Scientist: How does a small helical binder grip a surface so crowded with charge? This site on bacterial 3-dehydroquinate dehydratase is rich in carboxylates, with a few basic residues and small nonpolar patches among them.

The target is: MLGPASGRCRPVGEVVQILVIHGPNLNLLGRREPDVYGTQTLADIDADLASAAKGFGVEVEPFQSNHEGELIDRIQESMGHASGILINPGGLTHTSVALRDALLATSLPVVEVHLSNVYAREAFRQHSYVSPVALGVVSGLGADGYRFGLEALVKRLRATQS

The starting binder is: MKEFKSKEEALKELEELLKEWEEFVEENPGEEFDFARLMAKMFKRRIEYVKKNEVNLRSVKINIENSKEYLEEMRRKAEKLKQ

Backbone model:
Amino acid sequence: MLGPASGRCRPVGEVVQILVIHGPNLNLLGRREPDVYGTQTLADIDADLASAAKGFGVEVEPFQSNHEGELIDRIQESMGHASGILINPGGLTHTSVALRDALLATSLPVVEVHLSNVYAREAFRQHSYVSPVALGVVSGLGADGYRFGLEALVKRLRATQS
Amino acid sequence: MKEFKSKEEALKELEELLKEWEEFVEENPGEEFDFARLMAKMFKRRIEYVKKNEVNLRSVKINIENSKEYLEEMRRKAEKLKQ
């Protein structure tokens, strides 16, 4: 164990970092289907999250890709760095065992978010490969769902710190 | 998408991106651009992480591309406020 000596001090007050994963097509928010997804852009959502995170004393790291493998690679890089994952998997929610396995492999707490209420849409949207490995799911509450999911995740992390 | 040939190339582009965010922040001190300050902070941390660790260079490239889109959006918002 390293003591409080010069050159071997532990960082004081590690910053809790939350990986925010945006799945396929979420880069189009604010342009398509505003009746379903609202009018905020992805940058607007991430800005609101960053502001909320500052208020909680944590930081968010957003990442968006339309490619399953790129999302998996980024999730794997978070091991040993991030403290939790907030994810909207997009359509991969309903199809990707590989994404579920990547999330599981991190051993990090995960909260799943959907802008629309997936249970009020097509039947194929009612199954999630992600929900079994998540702490919980926020669905159908629009962009606010991200903030609610972040708060829930931070509260869980704080509970395990004490 | 064009991949980085090396970690050094990735770091150079990350540092250029950070400089662009820092210049934007300096030119736009209002609270409406606090996101830009948080982005600059995030990329300072990302640069340090990349220096010390093996990283997926493709993920770094995507990170930069995501951020360039956000910076362009912030620049447009800043121009509207001048008008």

Colleague: Polar groups give up water when buried, so they generally need partners. The binder approaches with its second and third helices and the loop between them. All structures and binding effects here are computed, not measured, and may be mistaken.

Scientist: Each design applies its swaps to the incumbent, the best binder so far. Is I62N+N66Q predicted to bind less well than the start?

Colleague: No, better binding is predicted, and it becomes the incumbent. On the third helix, I62 lies against target F63 and E70, while N62 hydrogen-bonds to E70, plausibly a better match for a carboxylate. N66 hydrogen-bonds to the backbone of target Q64, whereas Q66 only grazes Q64 and N27. Contacts along the second helix shift too, and neither swap can be credited alone.

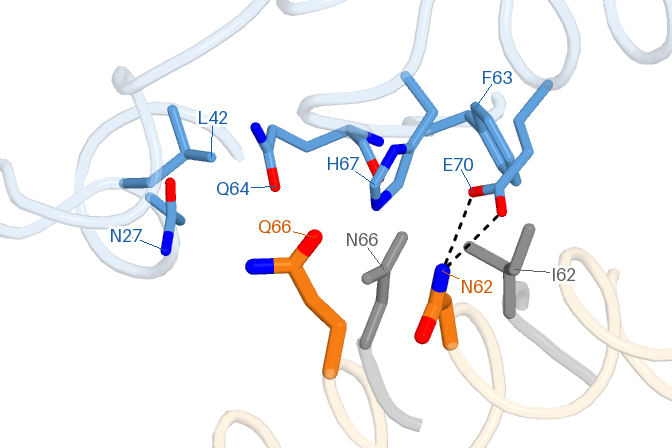
I62N+N66Q near target F63, Q64 and E70, with old side chains gray, new ones orange and target residues blue. Only one of the repeated predictions is pictured each time, with dashes for its possible hydrogen bonds; the text counts only contacts that most of the models share.

Scientist: In the model, does R45K+N63L tighten or loosen the complex?

Colleague: It loosens the modelled complex greatly, leaving no reliable placement. R45, on the second helix, forms a salt bridge with target E61 and a hydrogen bond with H81; N63, on the third, rests against target F63. Lysine keeps the charge but lacks arginine's broad hydrogen-bonding head, though either swap could be responsible.

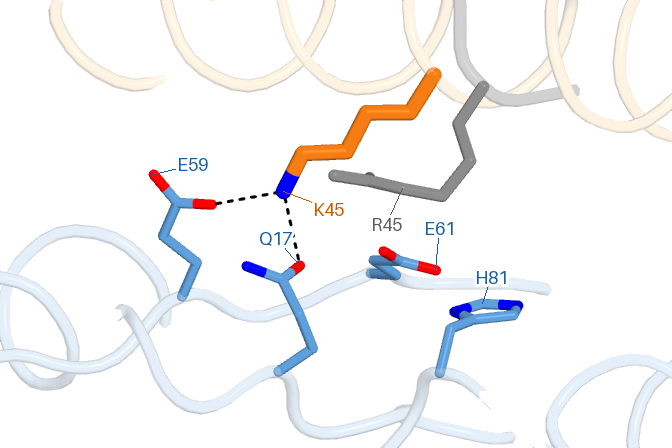
R45K beside target Q17, E59, E61 and H81.

Scientist: True or false: R58I would cost the binder some of its predicted binding.

Colleague: True, a loss is predicted. R58, on the third helix, merely brushes target E70. Isoleucine makes no lasting contact, and binder N63 loses target F63. A positive charge may help near this acidic patch even without close pairing.

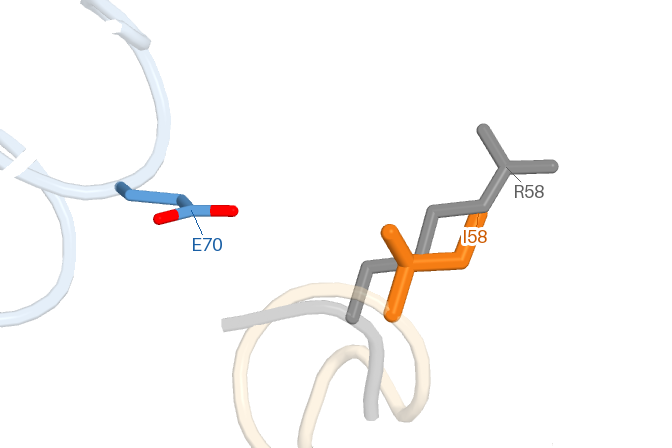
R58I beside target E70.

Scientist: Is E31M+D34S expected to bind less well than the incumbent?

Colleague: Yes, much weaker binding is expected. Loop residue E31 just reaches target K54, and D34, on the second helix, forms a salt bridge with it. Neither replacement keeps a steady contact. Removing both negative charges near that lysine probably hurts, but their shares are unclear.

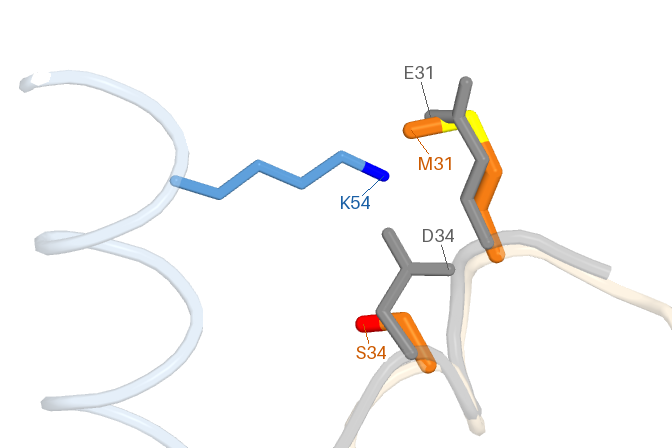
E31M+D34S beside target K54.

Scientist: Does D34Q tighten or loosen the modelled complex?

Colleague: It loosens it in the model. Glutamine still touches target K54 but cannot form the salt bridge, and binder L38 loses target V60. This single swap suggests that the charge at 34 matters.

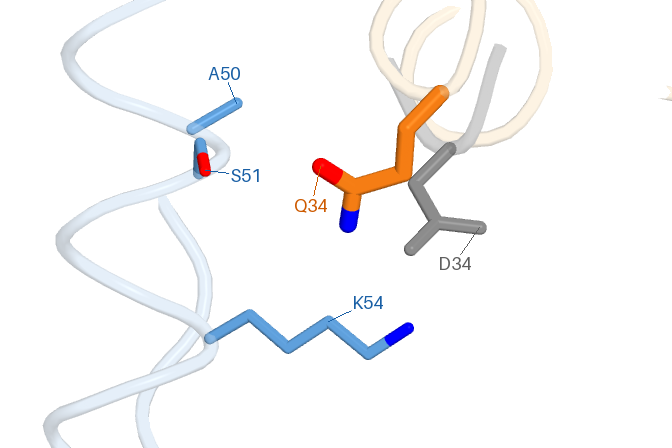
D34Q near target A50, S51 and K54.

Scientist: True or false: Y49R would give up some computed binding.

Colleague: False; it is predicted to gain binding and becomes the incumbent. Y49, on the second helix, leans on target E77. Arginine forms a salt bridge with target E61 and lies against H81, apparently outweighing the like charge of nearby R74. Binder E54, V55 and R58 also pick up target H81, E77 and D73, respectively, while L38 loses V60 and R45 loses H81.

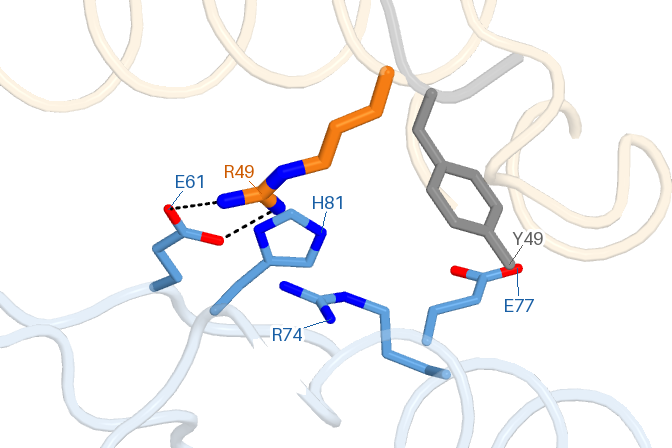
Y49R among target E61, R74, E77 and H81.

Scientist: Is weaker binding predicted for M42N?

Colleague: No, stronger binding is predicted, so this swap is carried forward too. M42, on the second helix, rests against target E61. Asparagine keeps that contact and hydrogen-bonds to the backbone of V60, in a target strand, which methionine's side chain cannot do. That may explain the gain. Binder L38 regains V60 and R49 reaches E77, although R45 loses its salt bridge to E61.

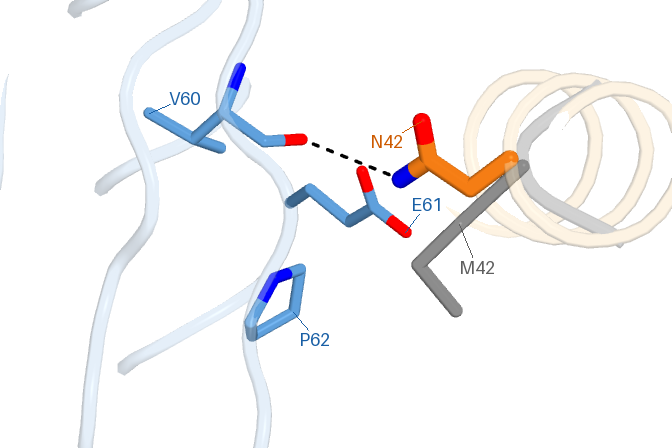
M42N beside target V60, E61 and P62.

Scientist: Does the model make the complex tighter or looser with E69D?

Colleague: Neither; predicted binding is about the same, and the incumbent stays. E69, on the third helix, forms a salt bridge with target R31, which the shorter aspartate does not maintain. That pairing seems to contribute little.

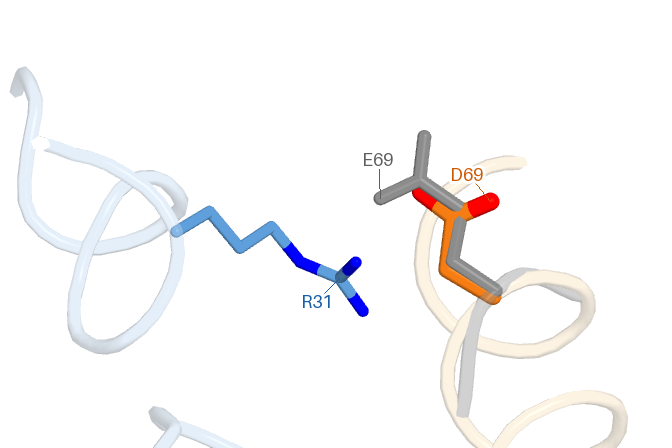
E69D beside target R31.

Scientist: True or false: F35E+R46A is predicted to sacrifice binding.

Colleague: True, the predicted loss is large, with no convincing bound arrangement. Both sit on the second helix. F35 covers target D46, A47 and A50, while binder R46 pairs with target E77, close to R74. Glutamate would put charge on a small nonpolar patch beside an aspartate, and alanine removes a salt bridge. Either could do the damage.

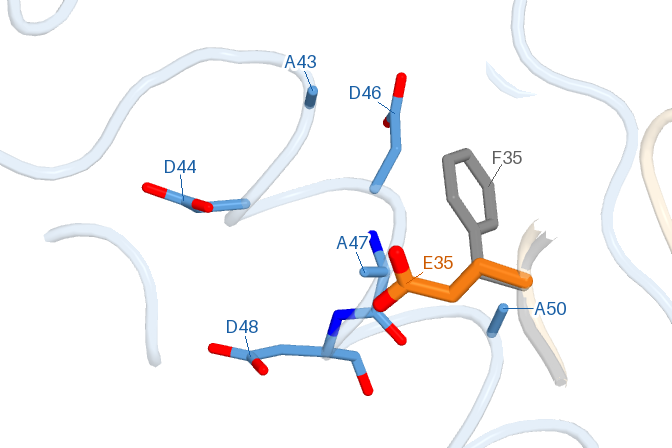
F35E overlaid on the earlier pose, near target D46, A47 and A50.

Scientist: Would K41R+N56K be expected to bind less well than the incumbent?

Colleague: No, comparable binding is expected, and the swaps are not kept. On the second helix, R41 preserves K41's salt bridge to target E59, though with less packing. In the loop, K56 touches target D73 as N56 does and adds a salt bridge, without a net gain.

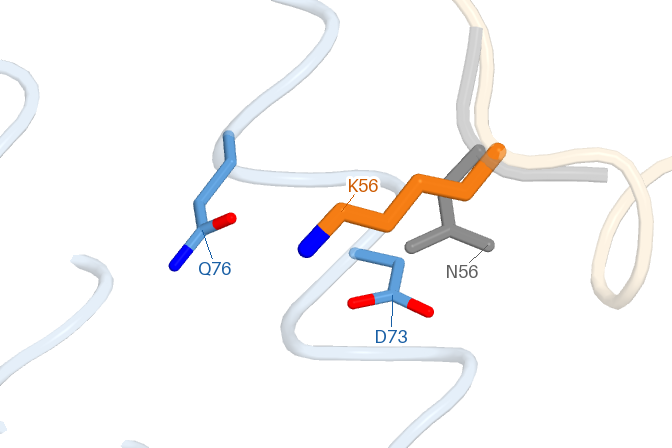
The N56K swap beside target D73 and Q76.

Scientist: Does N56K alone tighten or loosen the modelled complex?

Colleague: Neither; modelled binding is essentially level, so N56 stays. The salt bridge to target D73 appears again, perhaps only repaying the cost of stripping water from the charges. This also suggests K41R is roughly neutral.

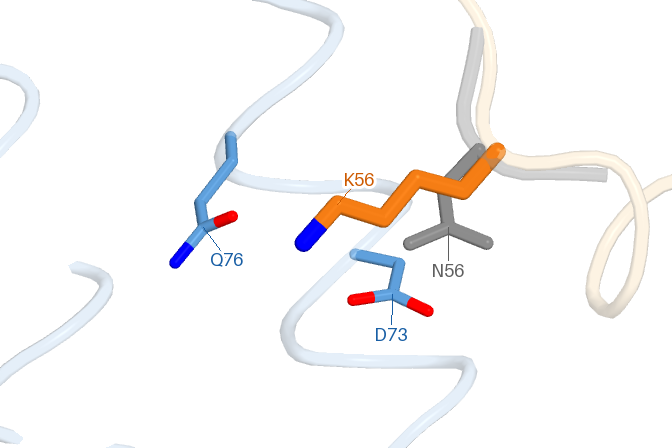
N56K near target D73 and Q76.

Scientist: True or false: N56L is expected to cost binding.

Colleague: True, a severe loss is predicted, and the binder has no dependable position on the target. Asparagine and lysine both offer polar groups beside target D73. Leucine might crowd that carboxylate without replacing its water, or disturb the binder's loop.

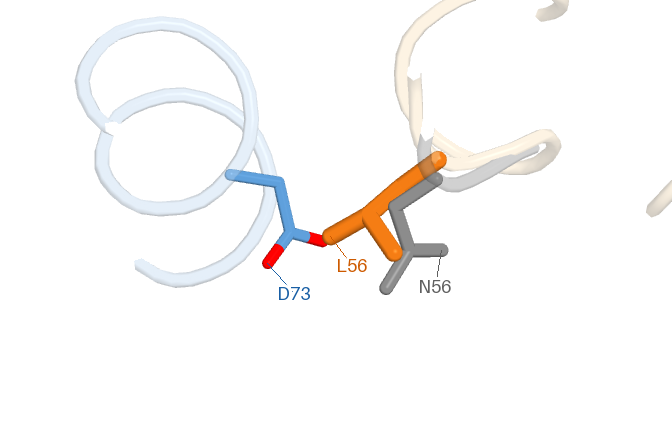
N56L overlaid on the earlier pose, beside target D73.

Scientist: Is R45N predicted to bind less well than the incumbent?

Colleague: Yes, weaker binding is predicted. In the incumbent, R45 lies along target Q17 and forms a salt bridge with E59. The shorter, neutral asparagine holds neither. Binder F35 gains target P62, but Q66 loses the hydrogen bond it has by now with target Q64.

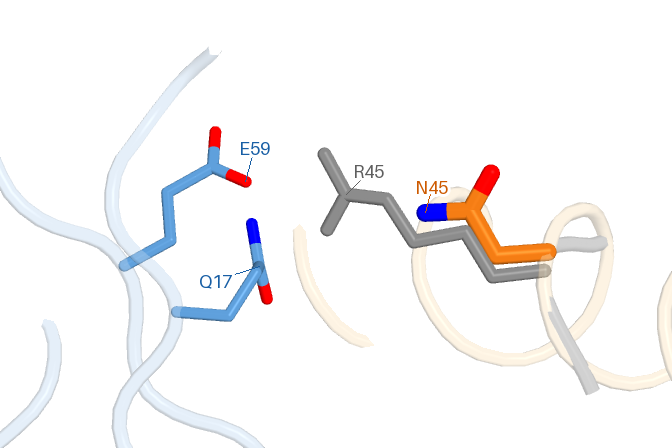
R45N beside target Q17 and E59.

Scientist: In the model, is the complex tighter or looser with S59V?

Colleague: Neither; computed binding hardly changes, and the incumbent stands. S59, on the third helix, touches target F63 and E70. Valine keeps F63 and trades E70 for D73 and R74, so the position seems to accept either small side chain.

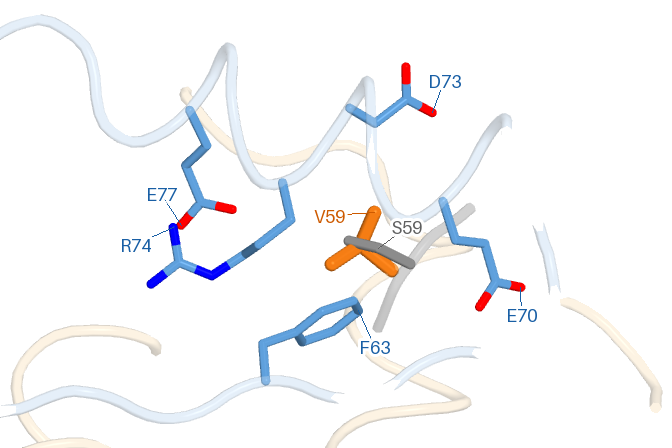
S59V among target F63, E70, D73 and R74.

Scientist: True or false: R45S would forfeit some modelled binding.

Colleague: True, binding is predicted to fall. Serine gives up target Q17 and E59 and only skims H81. Binder R49 also loses its packing against target E77, and Y70 against L42. As with asparagine, the missing reach and charge are a likely cause.

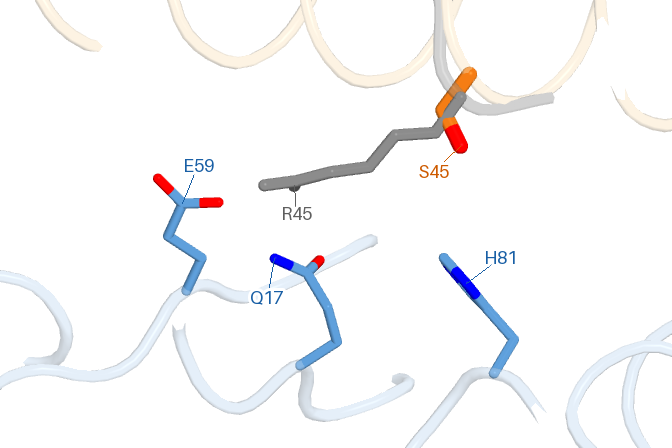
R45S near target Q17, E59 and H81.

Scientist: Would N63D be expected to bind less well?

Colleague: No, similar binding is expected, and the swap is not adopted. Aspartate rests against target F63 as asparagine does, though binder R49 loses its packing against E77. Their shared shape may matter more here than charge.

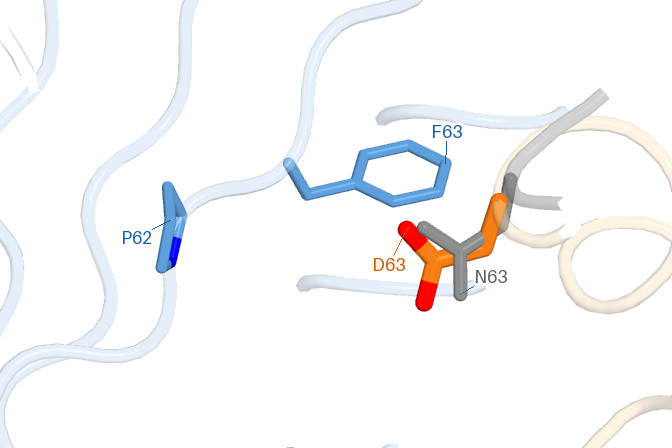
N63D beside target P62 and F63.

Scientist: Does R46N tighten or loosen the modelled complex?

Colleague: It loosens it sharply in the model, with no trustworthy pose remaining. Asparagine cannot reproduce R46's salt bridge to target E77, which appears valuable despite the nearby target R74. Losing R46 could thus account for the F35E+R46A result, leaving F35's own importance unsettled.

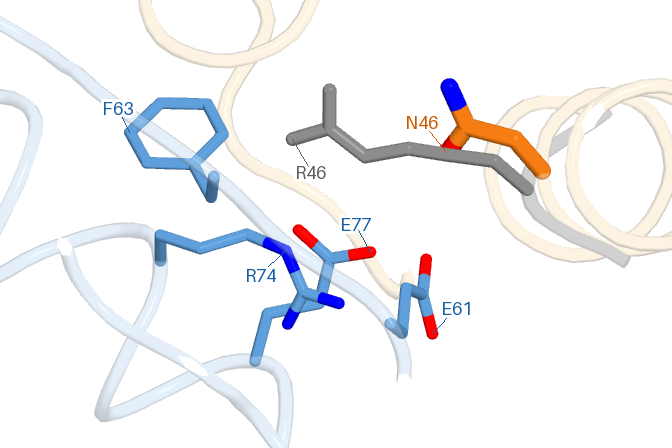
R46N overlaid on the earlier pose, among target E61, F63, R74 and E77.

Scientist: Which design comes out best overall?

Colleague: The one carrying M42N+Y49R+I62N+N66Q, which is predicted to bind far better than the start and has a confidently modelled interface.

Its sequence is: MKEFKSKEEALKELEELLKEWEEFVEENPGEEFDFARLMAKNFKRRIERVKKNEVNLRSVKNNIEQSKEYLEEMRRKAEKLKQ

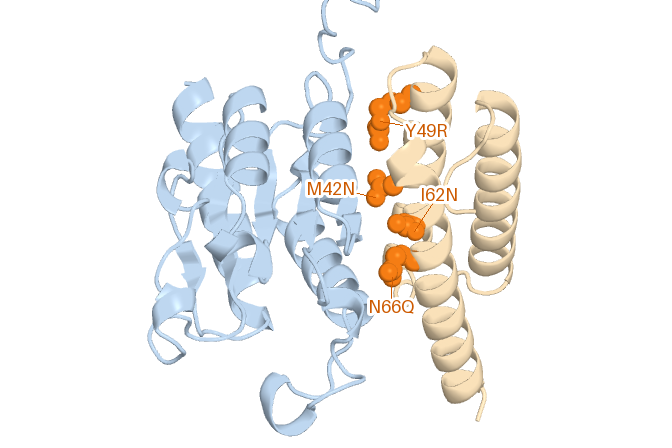
The whole final complex, with the target pale blue, the binder pale orange and side chains that differ from the start as orange spheres.

Scientist: So what does this target want from a binder?

Colleague: The predictions favor long, positive side chains facing its acids: binder R45 at target E59, R46 at E77, R49 at E61 and E77, and R58 at D73. They also favor an acid at binder 34 for target K54, and asparagine at 42 for the V60 backbone. N62 and Q66 are favored as a pair, and in the final model they meet target E70 and Q64.

Binder F35 and Y70 supply aromatic packing around target D46, though neither is tested alone. Positions 41, 59, 63 and 69 tolerate the modest swaps tried, and an added salt bridge, as at 56, need not improve predicted binding. The predictions argue against short, neutral side chains at 45 or 46, removing the charge at 34, and putting isoleucine at 58 or leucine at 56 beside the target's carboxylates.